Designing a minibinder against CheW

How does a helical binder grip a surface made mostly of β-strands? This site on the chemotaxis protein CheW from Halorussus mixes greasy side chains, charged ones and exposed backbone, and a partner has to suit all three at close quarters.

Target sequence: MSAAESDAGADGESLTVLEFAFGSQRYCMRIERVVEIVRKGSVTPLPNTPPHVEGVMDLRGETTRLVDPTRLLDVDEDGAKEMVLVLESGDEGPVGWLVGDVHRVRRVTTDDLDETVGSGQIKGVFTDGDHVVWIDPDDALSSR

Starting binder, 83 residues: NPFFLDEEASLRYFRELLREKGFSPDEVKTLILMLQVVHRNAERLGDDEMLVSFARRLEEMVREKSAQEVLTALLREFDERSR

All structures and binding effects here are computed, not measured. Each mutant is built on the best design so far, the incumbent, and compared with it. Swaps are always in the binder.

1. Binder A9 has no steady contact, M34 rests on target V105, and L75 on target V105 and R106. Do A9E, M34Y and L75Y give CheW a stronger partner? Prediction: no, a much weaker one. Y34 stays on target V105, Y75 shifts to target R107, and binder R40 loses target V102. The rings may be too bulky here, though neither is tested alone.

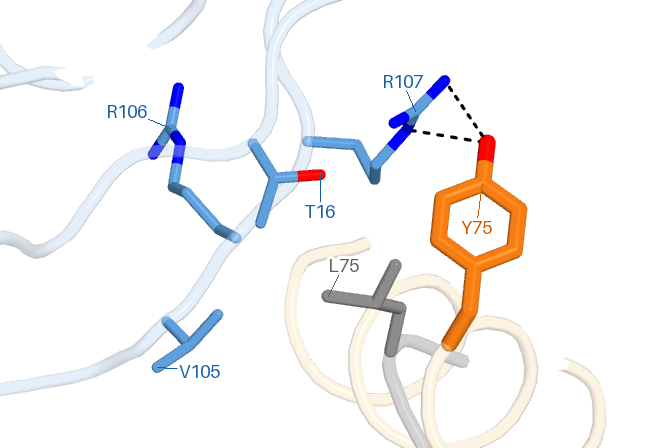
L75Y near target V105, R106 and R107, with the old side chain gray, the new one orange and target residues blue. The close-ups each come from a single predicted structure, whose polar contacts are dashed; the discussion ignores those that don't recur across predictions.

2. Binder K29 hydrogen-bonds to the backbone of target E32 and V34, Q36 to that of target I37, and R40 lies against target M83 and V102. Should K29Y, Q36E and R40Y make binding worse? Prediction: yes, far worse. The model finds no convincing placement for the binder, so contacts cannot identify a culprit.

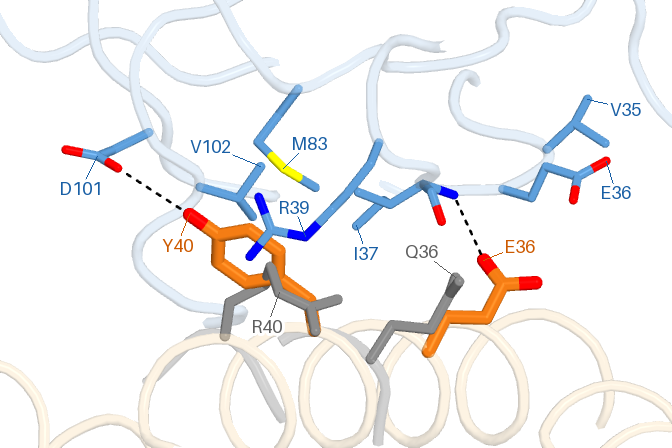
R40Y and Q36E with target E36, I37, R39, M83 and V102.

3. Binder L33, on helix 2, nestles among target I31, V34, E36 and I37. Does L33Q reduce binding? Prediction: yes, sharply. No reliable complex emerges. A polar amide is probably a poor substitute for leucine in this largely greasy patch.

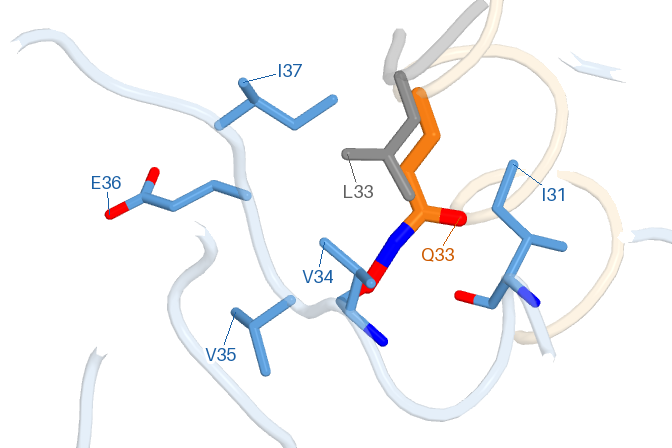
L33Q amid target I31, V34 and I37.

4. On helix 4, binder L75, F78 and S82 cover target R104 through R106. Do L75N, F78M and S82A strengthen the partnership? Prediction: no, they weaken it. All three new residues merely graze the strand, suggesting that together they leave it poorly covered.

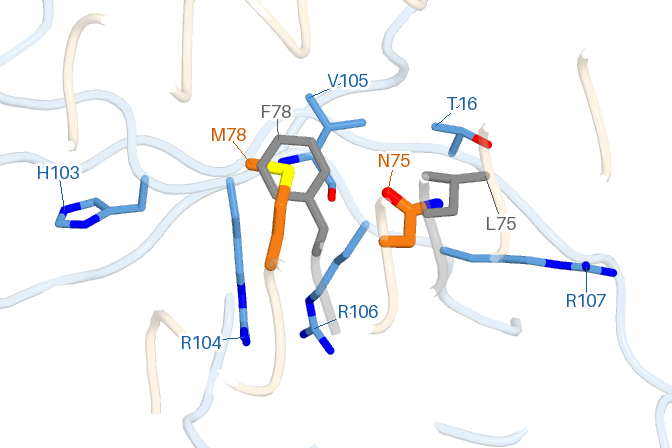
L75N and F78M beside target R104, V105 and R106.

5. Besides its backbone bonds, binder K29 touches target V34 and V35 and forms a salt bridge with target E88. Should K29M bind worse? Prediction: yes, much worse. Methionine only leans on target E32. The contacts cannot tell us whether the cost lies in losing lysine or in accommodating its replacement.

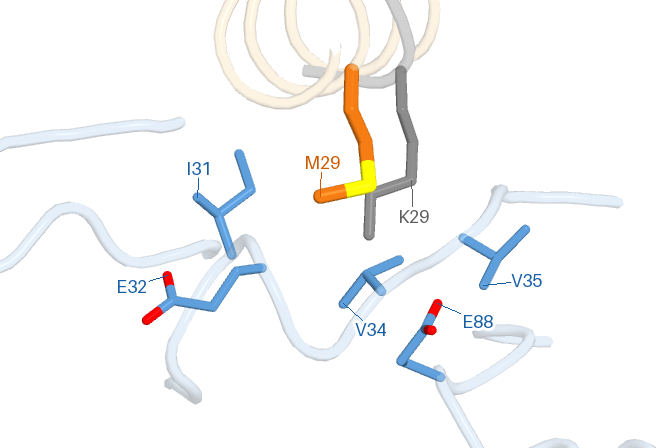
K29M near target E32, V34 and E88.

6. Binder L33 fills the patch by target I31 and I37, while M34 and L75 share target V105. Do L33K, M34W and L75D reduce binding? Prediction: yes, severely. The binder has no dependable docked position. Two charges and a large ring plausibly clash with these nonpolar contacts.

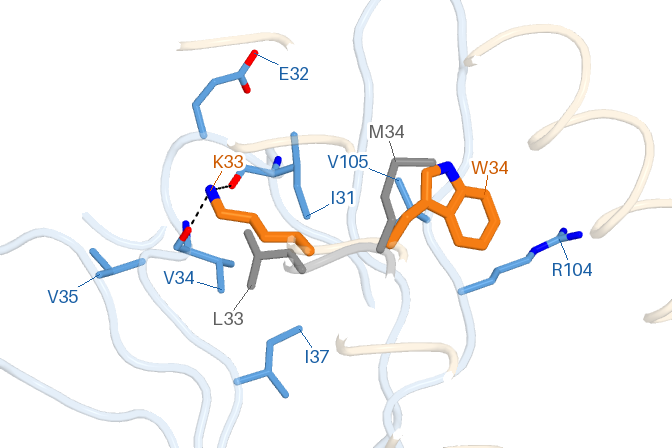
L33K and M34W with target I31, V34, I37 and V105.

7. Binder R40 touches target M83 and V102, R44 bonds to the target V102 backbone, and F78 lies on target R104 and V105. Do R40L, R44N and F78I make a stronger partner? Prediction: no, a weaker one. L40 keeps the packing and I78 moves to target R106. N44 has no lasting contact, perhaps because it is too short.

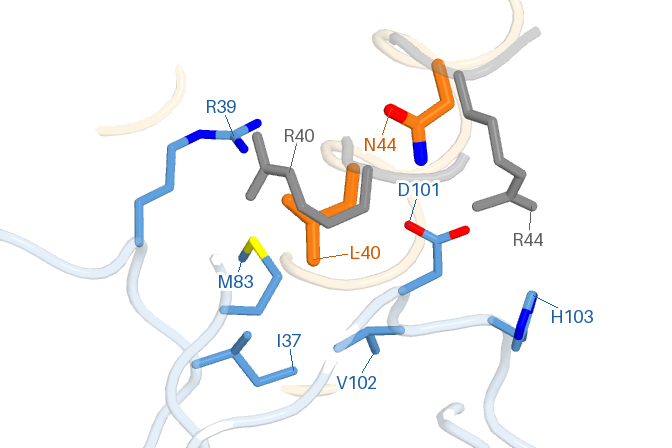
R40L and R44N near target M83, D101 and V102.

8. Binder K29 and Q36 bond to target backbone, and E43 pairs with target R39. Should K29M, Q36I and E43I bind worse? Prediction: yes, far worse. The binding arrangement becomes uncertain. None of these hydrocarbon-rich side chains can replace the polar links, although K29M is already costly alone.

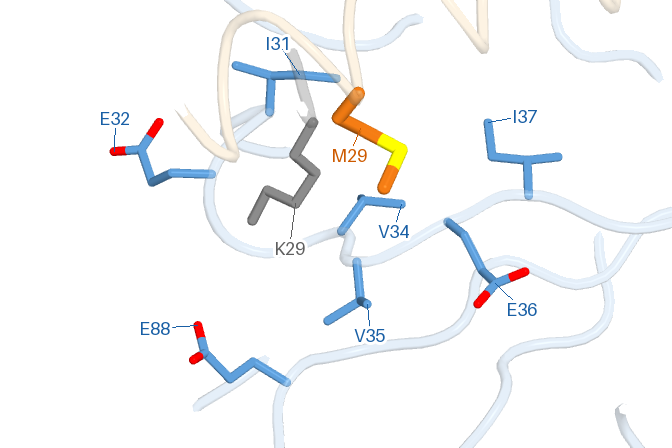
K29M alongside target E32, V34 and V35.

9. Binder K29 bonds to target E32 and V34, M34 touches target V105, and N41 bonds to the target H103 backbone. Do K29R, M34R and N41W reduce binding? Prediction: yes, greatly. R29 finds the backbone of target I31 and V34, and R34 stays on target V105. W41 trades its hydrogen bond for contact with target R104, which may be part of the cost.

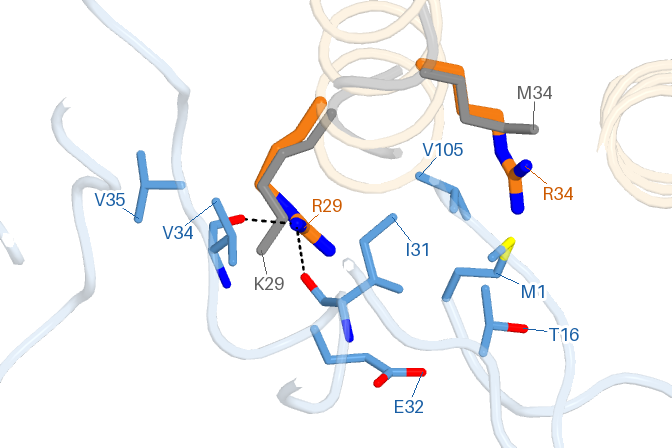
K29R and M34R with target I31, V34 and V105.

10. Binder Q36 and R44 hold the backbone of target I37 and V102, and F78 covers target R104 and V105. Do Q36R, R44E and F78R yield a stronger partner? Prediction: no, a far weaker one. No trustworthy placement results. Charge could contribute, since R78 would face target R104 and E44 would approach target D101.

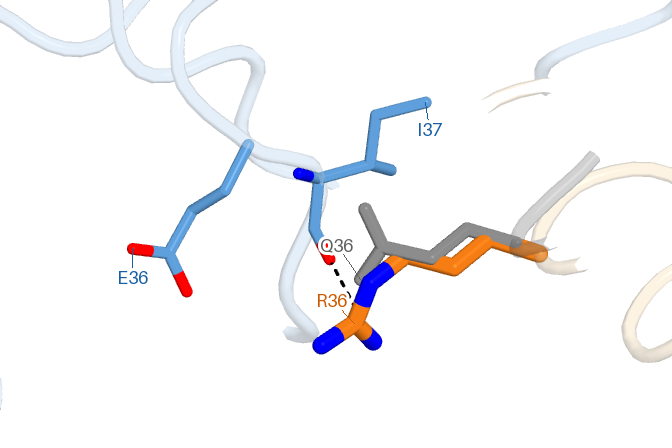
Q36R beside target E36 and I37.

11. Binder E7, on helix 1, has no steady contact with CheW. Should E7R bind worse? Prediction: no, it should bind better. Arginine reaches the backbone of target I37, and binder R44 now also leans on target D101. The long hydrogen-bond donor appears to bring helix 1 into the interface. E7R is carried forward in the new incumbent.

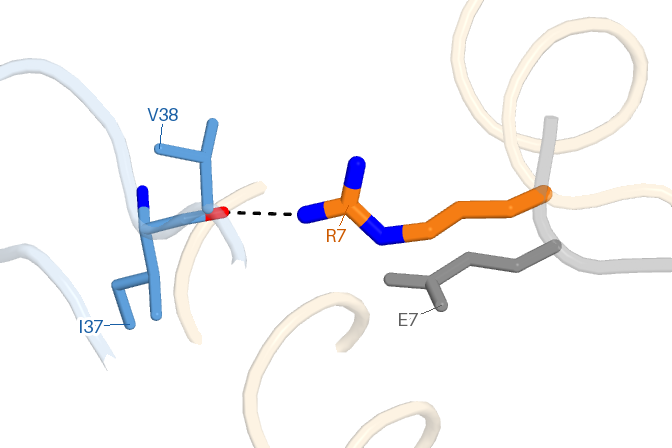
E7R near target I37 and V38.

12. Binder K29, N41 and R44 all bond to target backbone, and R44 now pairs with target D101 too. Do K29L, N41K and R44K reduce binding? Prediction: yes, by a lot. L29 scarcely reaches the target, while K41 retains the bond to target H103. K44 keeps the salt bridge but loses the target V102 backbone, so preserving charge is apparently not enough in this combination.

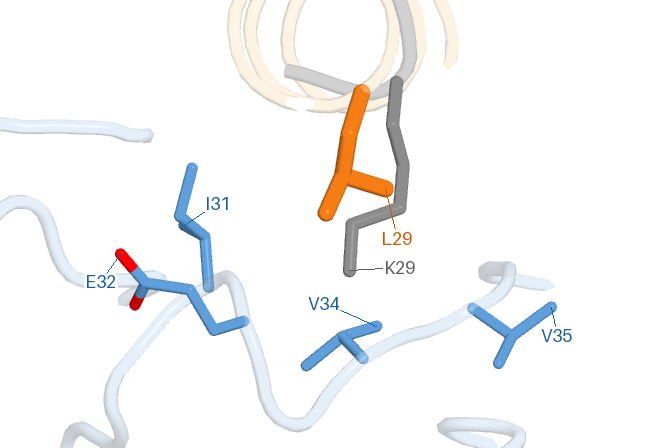
K29L beside target I31, E32, V34 and V35.

13. Binder Q36 bonds to target I37, R40 now pairs with target D101, and S82 bonds to target R104. Do Q36Y, R40I and S82E give a stronger partner? Prediction: no, a much weaker one. Y36 bonds to target E36 and E82 pairs with target R26, but I40 drops the salt bridge. Binder positions 7, 36 and 44 all lose their backbone bonds, which probably outweighs the gains.

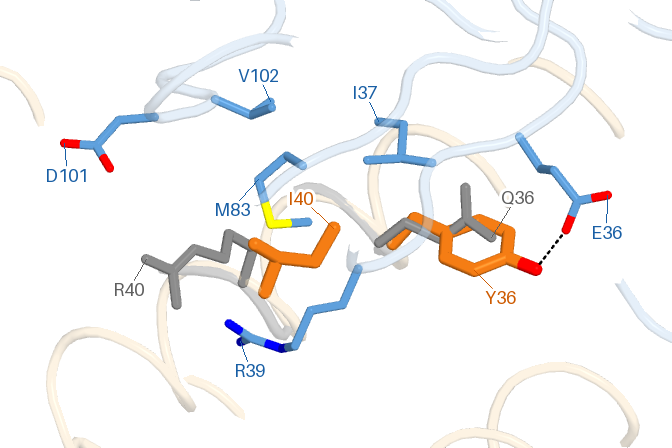
R40I and Q36Y with target E36, I37, M83 and D101.

14. Binder N41 hydrogen-bonds to the backbone of target H103. Should N41S bind worse? Prediction: yes, worse than the incumbent. Serine only brushes that residue. It is polar too, but seems too short to make the bond.

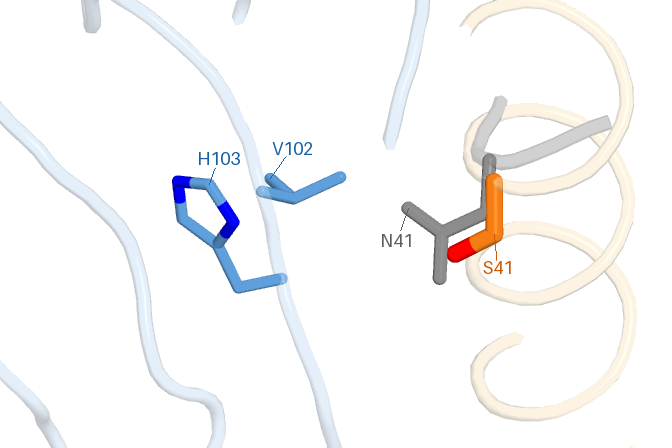
N41S near target V102 and H103.

15. Binder Q36 lies against target I37 and bonds to its backbone. Does Q36E reduce binding? Prediction: yes, it does. Both contacts survive, but the new carboxylate sits near the target's own E36. With the shape almost unchanged, repulsion is the likely cause.

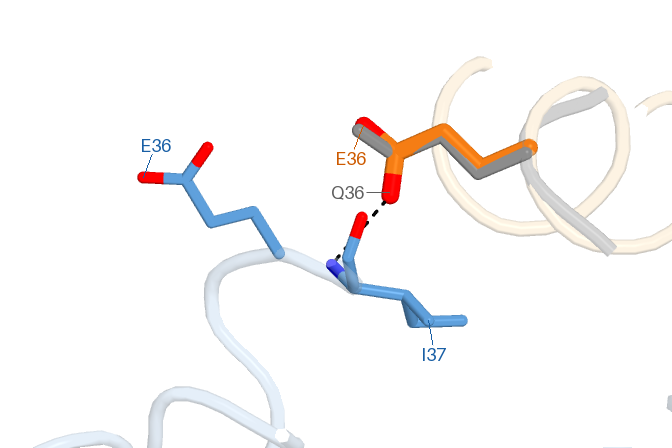
Q36E next to target E36 and I37.

16. Binder E59 and T72 have no steady contacts, while F78 rests on target R104 and V105. Do E59D, T72D and F78M give a stronger partner? Prediction: yes, a stronger one. D72 forms a salt bridge with target R107, M78 preserves the packing, and D59 stays out of contact. The new charge pair is a plausible reason, but no swap is isolated. All three enter the incumbent.

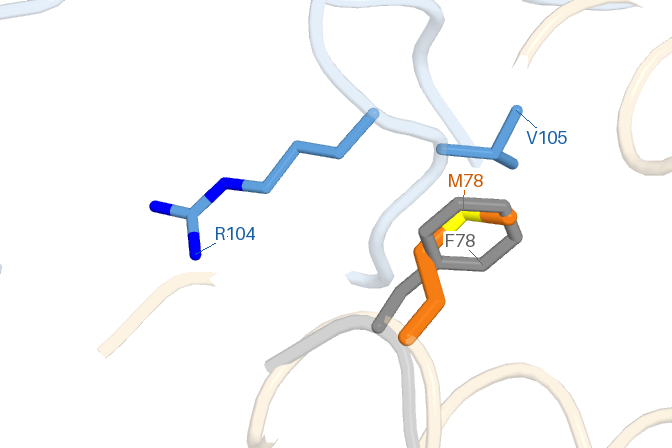
F78M against target R104 and V105.

17. Binder K29 touches target V34 and bonds to the backbone there and at target E32. Should K29A bind worse? Prediction: no, about the same, and the incumbent stays. Alanine makes no steady contact, so lysine's bonds look dispensable in this design. The contacts do not explain why methionine fares so badly earlier, though that mutant has a different background.

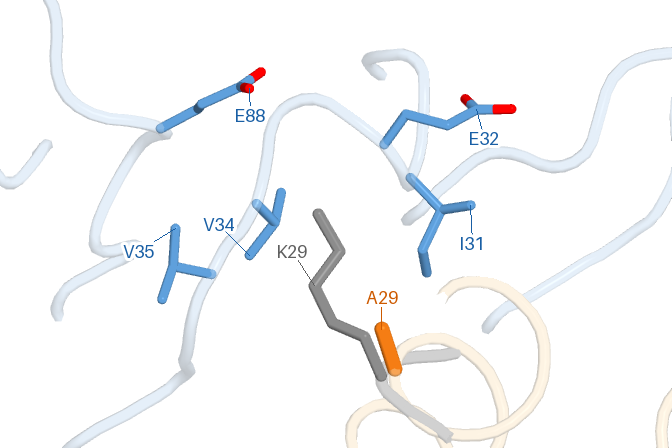
K29A near target E32, V34 and V35.

The best design is mutant 16, carrying E7R, E59D, T72D and F78M. It is predicted to bind better than the start, with a confidently modelled interface.

Final sequence: NPFFLDREASLRYFRELLREKGFSPDEVKTLILMLQVVHRNAERLGDDEMLVSFARRLDEMVREKSAQEVLDALLREMDERSR

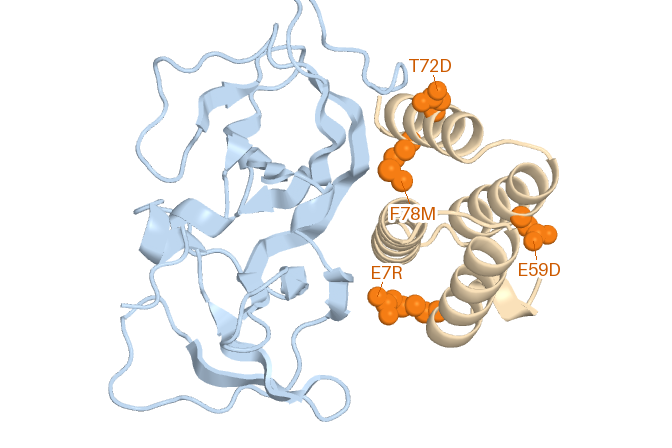
The final complex, with the target pale blue, the binder pale orange and side chains that differ from the start as orange spheres.

What does CheW want? The predictions favor a greasy center edged by hydrogen bonds to its backbone. Binder helix 2 carries most of the interface, with leucine at 33 against target I31, V34 and I37. Arginine at 7 and neutral glutamine at 36 bond to the backbone of target I37, asparagine at 41 to that of target H103, and arginine at 44 to that of target V102. Binder M34, L75 and M78 supply nonpolar cover for target V105.

Around that center, the favored design matches charges: binder R40 and R44 with target D101, and binder E43, D72 and D79 with target R39, R107 and R104 respectively. Support for these pairs comes from modelled contacts and combined swaps, not individual tests.

The predictions argue against a polar residue at binder position 33, an acid at 36 and a shortened side chain at 41. Position 29 tolerates alanine in the final design but not methionine in the starting one. Large rings at 34, 36, 40, 41 and 75 also deserve caution, though they appear only in combination with other swaps.